# A nanobody interface with a PemK/MazF family toxin

The chemical problem at this site was to satisfy two kinds of surface at once: an acidic loop, which called for charge pairing and hydrogen bonds, and a neighbouring helix and strands, where nonpolar side chains lay among glutamines. The target was a type II toxin-antitoxin system PemK/MazF family toxin from Hymenobacter sp. CCM 8763, and the binder was a 124-residue nanobody. All structures and changes in binding described here were predicted, not measured.

Target sequence: MVVGTLVRSPVPDTTPPKFKFWVIIGFADEGAEMGVVYLNTQPNAFIQRNPVLAALQMPVRHDARNLVDYDCYADCTELKRKSTAAIQQQLADEPAFVRGILEPAELAVLQAALRTSPKISPRDKKRFGIW

Starting nanobody: QVQLQESGGGLVQAGGSLKLSCTASGLTSSIKRMGWFRQIARKKREFVASILVIIGYTNYLDSVKGRFIISRDDAKNTLYLQMNSLKPEDTAVYYCAASLKVKGYRDPEKYDYWGQGTQVTVSS

This is the structural model for those sequences.
Amino acid sequence: MVVGTLVRSPVPDTTPPKFKFWVIIGFADEGAEMGVVYLNTQPNAFIQRNPVLAALQMPVRHDARNLVDYDCYADCTELKRKSTAAIQQQLADEPAFVRGILEPAELAVLQAALRTSPKISPRDKKRFGIW
Amino acid sequence: QVQLQESGGGLVQAGGSLKLSCTASGLTSSIKRMGWFRQIARKKREFVASILVIIGYTNYLDSVKGRFIISRDDAKNTLYLQMNSLKPEDTAVYYCAASLKVKGYRDPEKYDYWGQGTQVTVSS
């Protein structure tokens, strides 16, 4: 199953790129774009001081499935966009970056949190199937 | 250059099952999407199902949802179509197709490579 897939890969959001865990939440534009949620070991101070944003940090715990290497928080305040073609190439080169798939109930928790985020436009929520 | 070869077609009674295979060879690393189309004589090719390579995102013709399952073994460059609960109206020549683009999955003109086709006949 594609939605709910958890990946650990370098991301271009930093220079140099850093490894991050992320989860596929949905697809837009006939699958050409994917919307994802990044995981962090802890929320930053700005998020923690804002009760609305802090409520959108959803735990992803390390367990026997080894989806993550340590307890994380999914940052459901934002939906990051990635090119499907670029990810296809990256995963073709590095298939071990795919860690597994969240259970449906776990995915639903993330989707519900994303629906309430004030930082995600209604248009993006609809485009990626979380409205 | 990509070559596609289908197999697995045949004659089956209504309610039966078939599994089609399509092996891709050649310069396959650029393929972004693969799909199955079907054609009844003198009609346009009809979209049946598609899958994004590696990612595994699928789309289906509404009339086959729940009965047909597209899948792919990326290591073997082999595409499959498991067809269950077959009906006489599923009778067609089935074609494997590959696209260098992610978009346009329903449109046969968006697919760059085609197999020769395999006949599926469903008798009542």

Residues were numbered sequentially along each chain, without an antibody numbering scheme. In the starting model, Lys32 of CDR1 and Val53 of CDR2 made backbone hydrogen bonds to target Gln88, while CDR2 side chains covered target Phe27, Leu91 and Ala92. CDR3, assisted by binder Arg33, engaged the target from Asp29 to Ala32. Each variant was built from, and compared with, the best design so far, termed the working design.

## CDR3 and CDR2 around the acidic loop

G104Q appeared detrimental to predicted binding. Gly104, in CDR3, had formed a backbone hydrogen bond to target Glu30, and with glutamine there the complex could not be modelled with confidence. Glycine permits backbone angles that other residues resist, and this bond may have depended on that freedom.

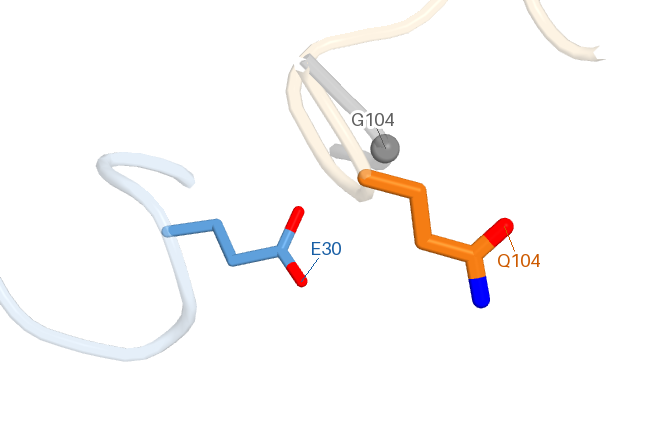
G104Q near target Glu30, overlaid on the earlier pose, with the old side chain in gray, the new in orange and target residues in blue. The close-ups each come from a single predicted structure, whose polar contacts are dashed; the text counts only contacts that most of the models share.

In terms of predicted binding, L52F was a step backward from the working design. Leu52, in CDR2, had only grazed target Gly31, Thr84 and Gln88, yet the phenylalanine variant had no reliable pose. Such light contact did not necessarily mean there was room for a rigid ring.

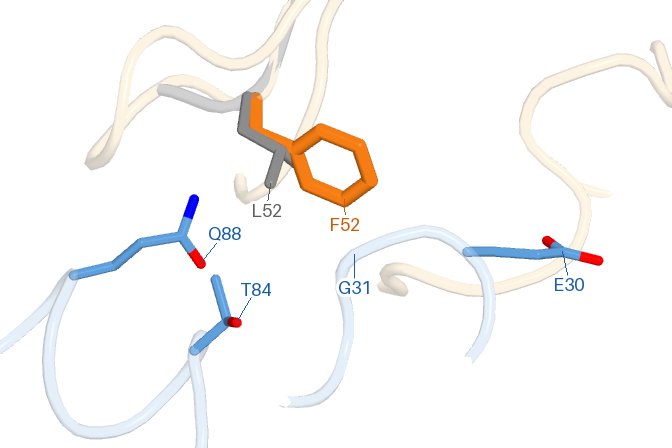
L52F overlaid on the earlier pose, with target Glu30, Gly31, Thr84 and Gln88.

According to the structural model, L52G+Y57L+Y105G decreased binding to the target. Binder Tyr57 had rested against target Phe27 and Gly31, and binder Tyr105 against Glu30. Removing both rings and the Leu52 side chain left the placement uncertain. Lost packing surface was a plausible cause, although no single substitution could be blamed.

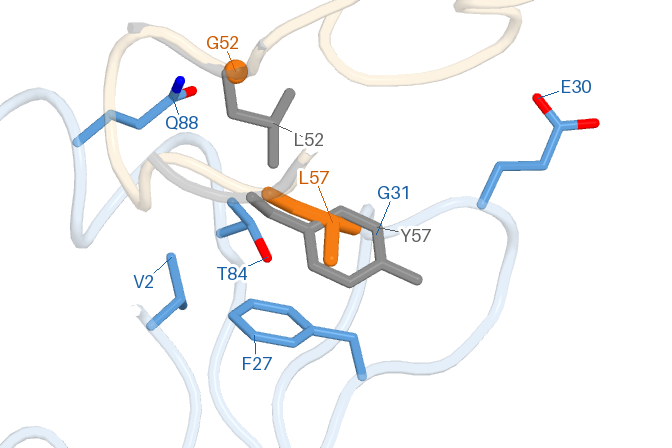
Y57L and L52G overlaid on the earlier pose, with target residues including Phe27, Gly31 and Gln88.

Carrying G104L, the nanobody was predicted to be a weaker binder than the working design. The glycine's hydrogen bond to target Glu30 again gave way to an uncertain pose. Leucine is nonpolar, so the earlier loss was probably not specific to glutamine's amide.

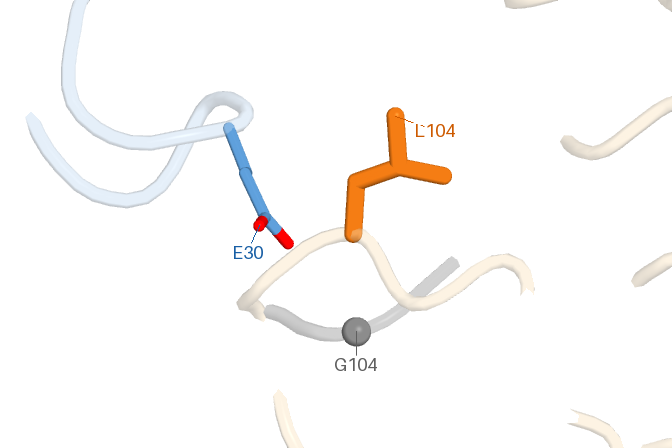
G104L overlaid on the earlier pose beside target Glu30.

With G104V, the nanobody was impaired in modelled binding. Even this smaller, β-branched residue produced no dependable arrangement at target Glu30. The likeliest reading was that position 104 needed glycine, for its flexibility or for lack of space.

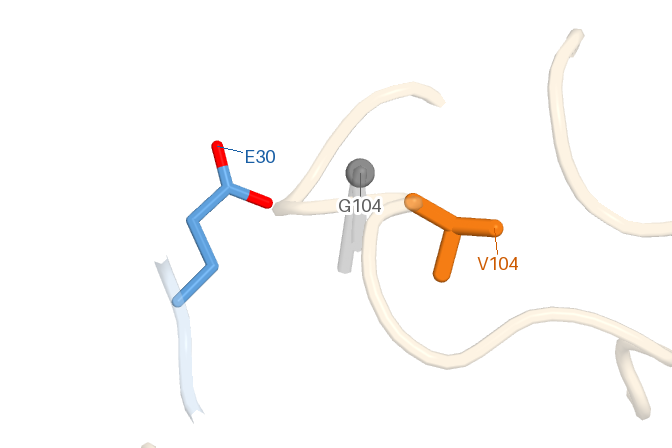
G104V overlaid on the earlier pose beside target Glu30.

L52Y appeared unfavourable for predicted binding. Tyrosine offered a hydroxyl where leucine had brushed target Thr84 and Gln88, but no trustworthy pose emerged. As with phenylalanine, ring bulk seemed the probable obstacle.

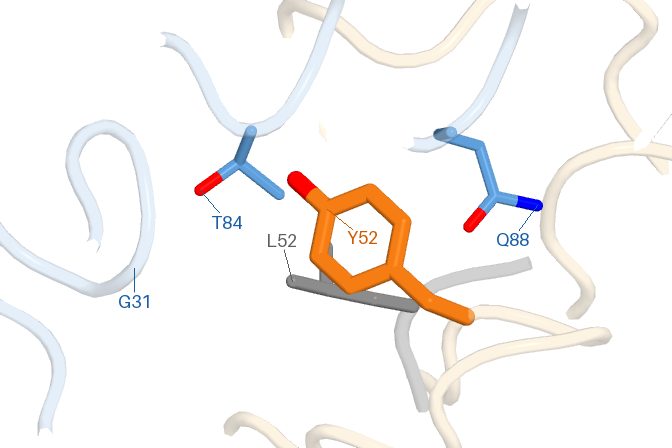
L52Y with target Gly31, Thr84 and Gln88.

For computed binding, V53T+Y57L+K103V was a step down from the working design. It placed a polar side chain at binder position 53, whose backbone had bonded to target Gln88, and removed the Tyr57 ring from target Phe27. It also eliminated binder Lys103, which had formed a salt bridge with target Asp29. The variant could not be placed reliably, and the three effects were inseparable.

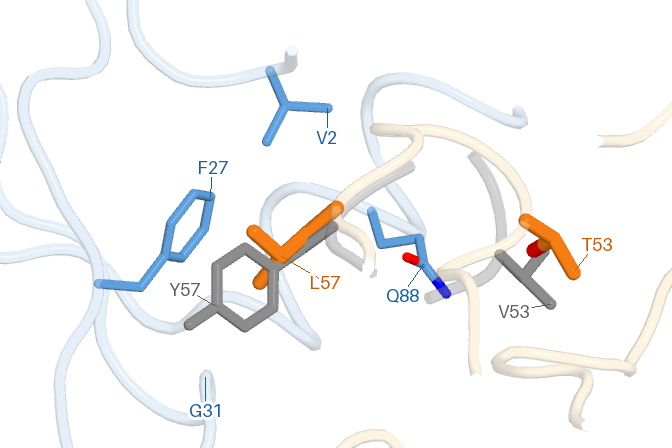
Y57L and V53T with target Val2, Phe27, Gly31 and Gln88.

The model indicated that V102N reduced binding. Val102, in CDR3, had lain against target Ala32, whereas the asparagine variant lacked a well-defined pose. An alanine methyl group offers an amide no hydrogen-bonding partner, which may explain the loss. None of these variants displaced the starting design.

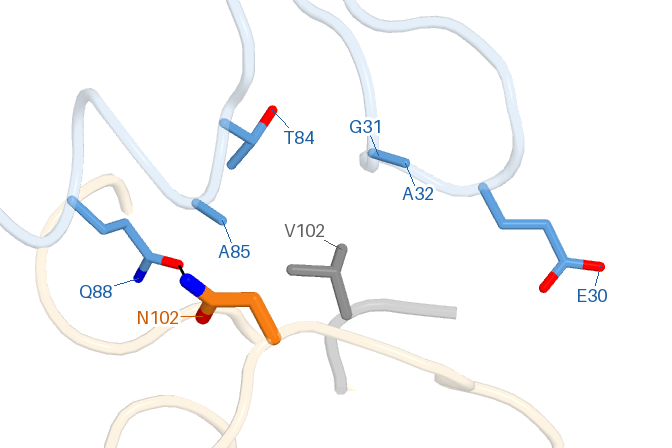
V102N with target residues including Ala32, Thr84 and Ala85.

## CDR2 and CDR1 along the helix and strands

Carrying I55V, the nanobody was expected to bind more strongly, and this variant became the working design. Ile55, in CDR2, had packed against target Phe27 and Gln88. Valine kept both contacts and added Met34 and Thr84, while binder Leu52 settled against Gly31 and Tyr57 reached Glu30. Removing one methylene apparently let the loop sit closer.

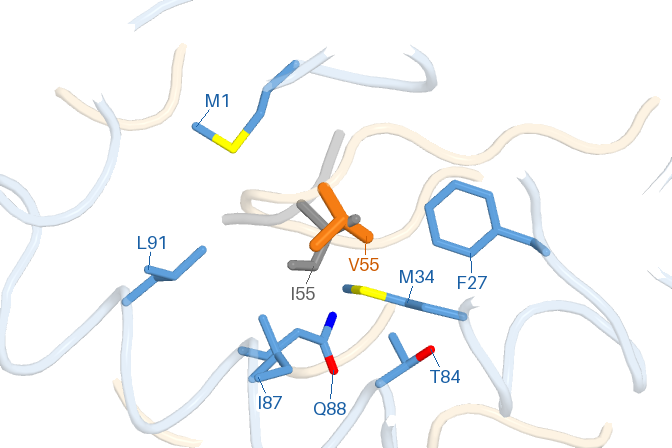
I55V with target residues including Phe27, Met34, Thr84 and Gln88.

With I54F, the nanobody was essentially unchanged in predicted binding, and the substitution was not kept. Both isoleucine and phenylalanine covered target Leu91 and Ala92. This nonpolar patch seemed to accommodate a ring without rewarding it.

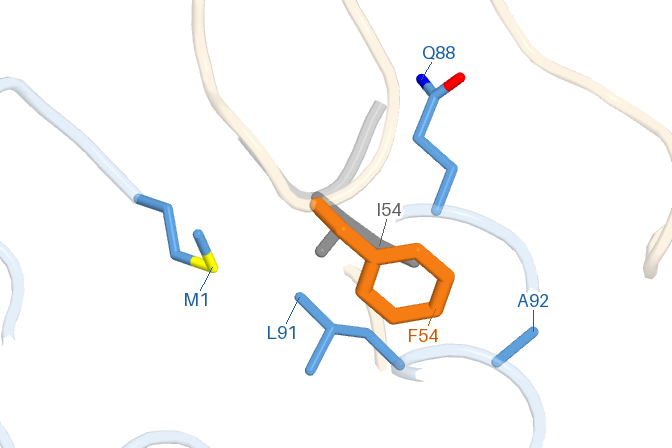
I54F with target Met1, Gln88, Leu91 and Ala92.

L52F+Y57W+V102A appeared severely detrimental to predicted binding and was discarded. In the working design, binder Leu52 met target Gly31, Tyr57 met Phe27, Glu30 and Gly31, and Val102 met Ala32 and Ala85. Enlarging the first two and trimming the third left no credible pose. L52F had already been unfavourable alone, but its share of this larger loss was unknown.

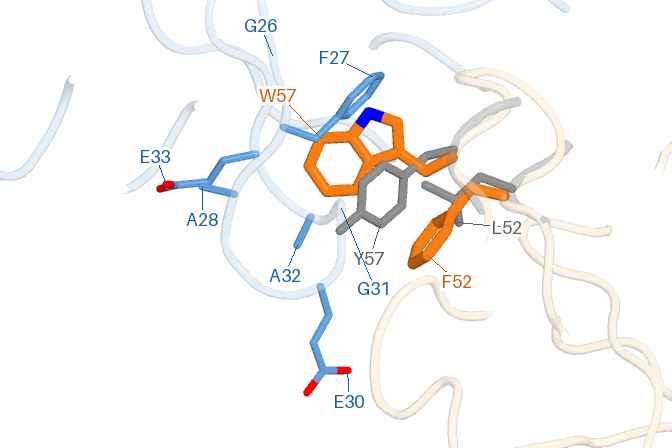
Y57W and L52F overlaid on the earlier pose, with target residues including Phe27, Glu30 and Gly31.

In terms of modelled binding, S29N was neither a gain nor a loss, so serine remained. Both residues at this CDR1 position only skimmed target Gln89, consistent with a location at the rim of the interface.

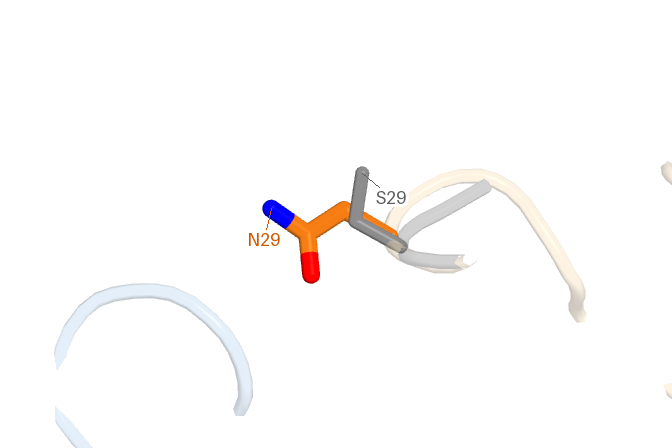
S29N, with no target residue near enough to be drawn.

According to the structural model, S29T+K32R+I54F increased binding, and all three substitutions entered the working design. Binder Thr29 packed against target Ala92. Binder Arg32 preserved lysine's packing and backbone hydrogen bond at Gln88, adding contact with Ala85 and a hydrogen bond to Gln89. Binder Phe54 still covered Leu91 and Ala92, and now formed a main-chain hydrogen bond with the backbone of target Met1. Arginine's long, donor-rich side chain plausibly suited the glutamine-bearing helix, but its contribution was not isolated.

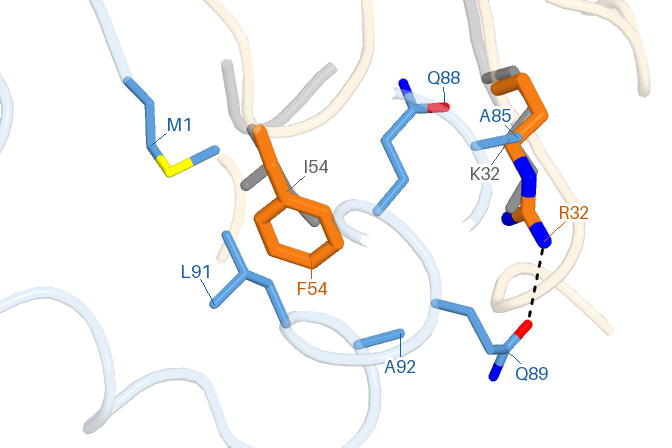
I54F and K32R with target Met1, Ala85, Gln88, Gln89, Leu91 and Ala92.

Carrying T29N, the nanobody was predicted to bind much as the working design did, and threonine was retained. Its packing against target Ala92 gave way to marginal contact with Gln89 and Ala92. The threonine contact therefore probably contributed little to the preceding gain.

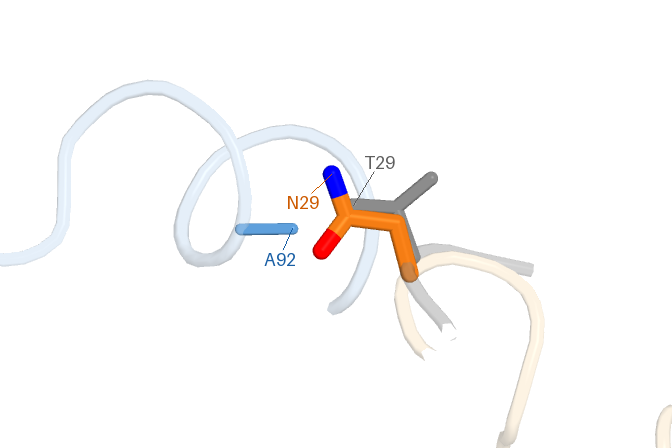
T29N beside target Ala92.

## CDR2 at the target's N terminus

With G56V, the nanobody was greatly improved in predicted binding, and the substitution was adopted. Gly56, in CDR2, had by then acquired a backbone-to-backbone hydrogen bond with target Met1. Valine kept that bond and added packing against target Val2. The gain plausibly came from burying nonpolar surface beside an existing hydrogen bond, perhaps aided by a stiffer loop.

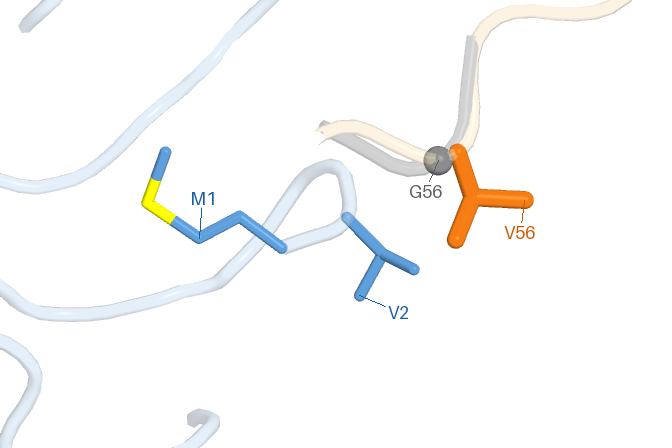
G56V with target Met1 and Val2.

## The interface as a whole

The best design carried S29T+K32R+I54F+I55V+G56V. It had a confidently modelled interface and was predicted to bind far better than the starting nanobody.

Final sequence: QVQLQESGGGLVQAGGSLKLSCTASGLTTSIRRMGWFRQIARKKREFVASILVFVVYTNYLDSVKGRFIISRDDAKNTLYLQMNSLKPEDTAVYYCAASLKVKGYRDPEKYDYWGQGTQVTVSS

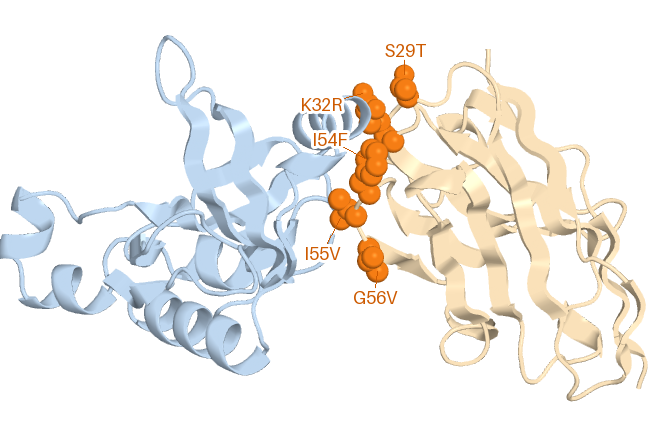
The final complex, with the target in pale blue, the binder in pale orange and side chains that differ from the start as orange spheres.

The predictions favoured compact nonpolar side chains at the centre of CDR2: Val55 against target Phe27, and Val56 against target Val2, beside the backbone bonds to Met1. Binder position 54 accepted isoleucine or phenylalanine over Leu91 and Ala92. Binder Arg32 supplied hydrogen bonds to the helix at Gln88 and Gln89, although its benefit was seen only in combination. Binder position 29 tolerated each small polar residue tried.

Around the acidic loop, the predictions favoured the original binder residues: Gly104 bonded to Glu30, nonpolar Val102 against Ala32, and Leu52 against Gly31. Lys103, paired with Asp29, and the rings of Tyr57 and Tyr105 also seemed worth keeping, though they were changed only alongside other residues. The changes to avoid were a side chain at binder position 104, an aromatic ring at 52 and a polar amide at 102.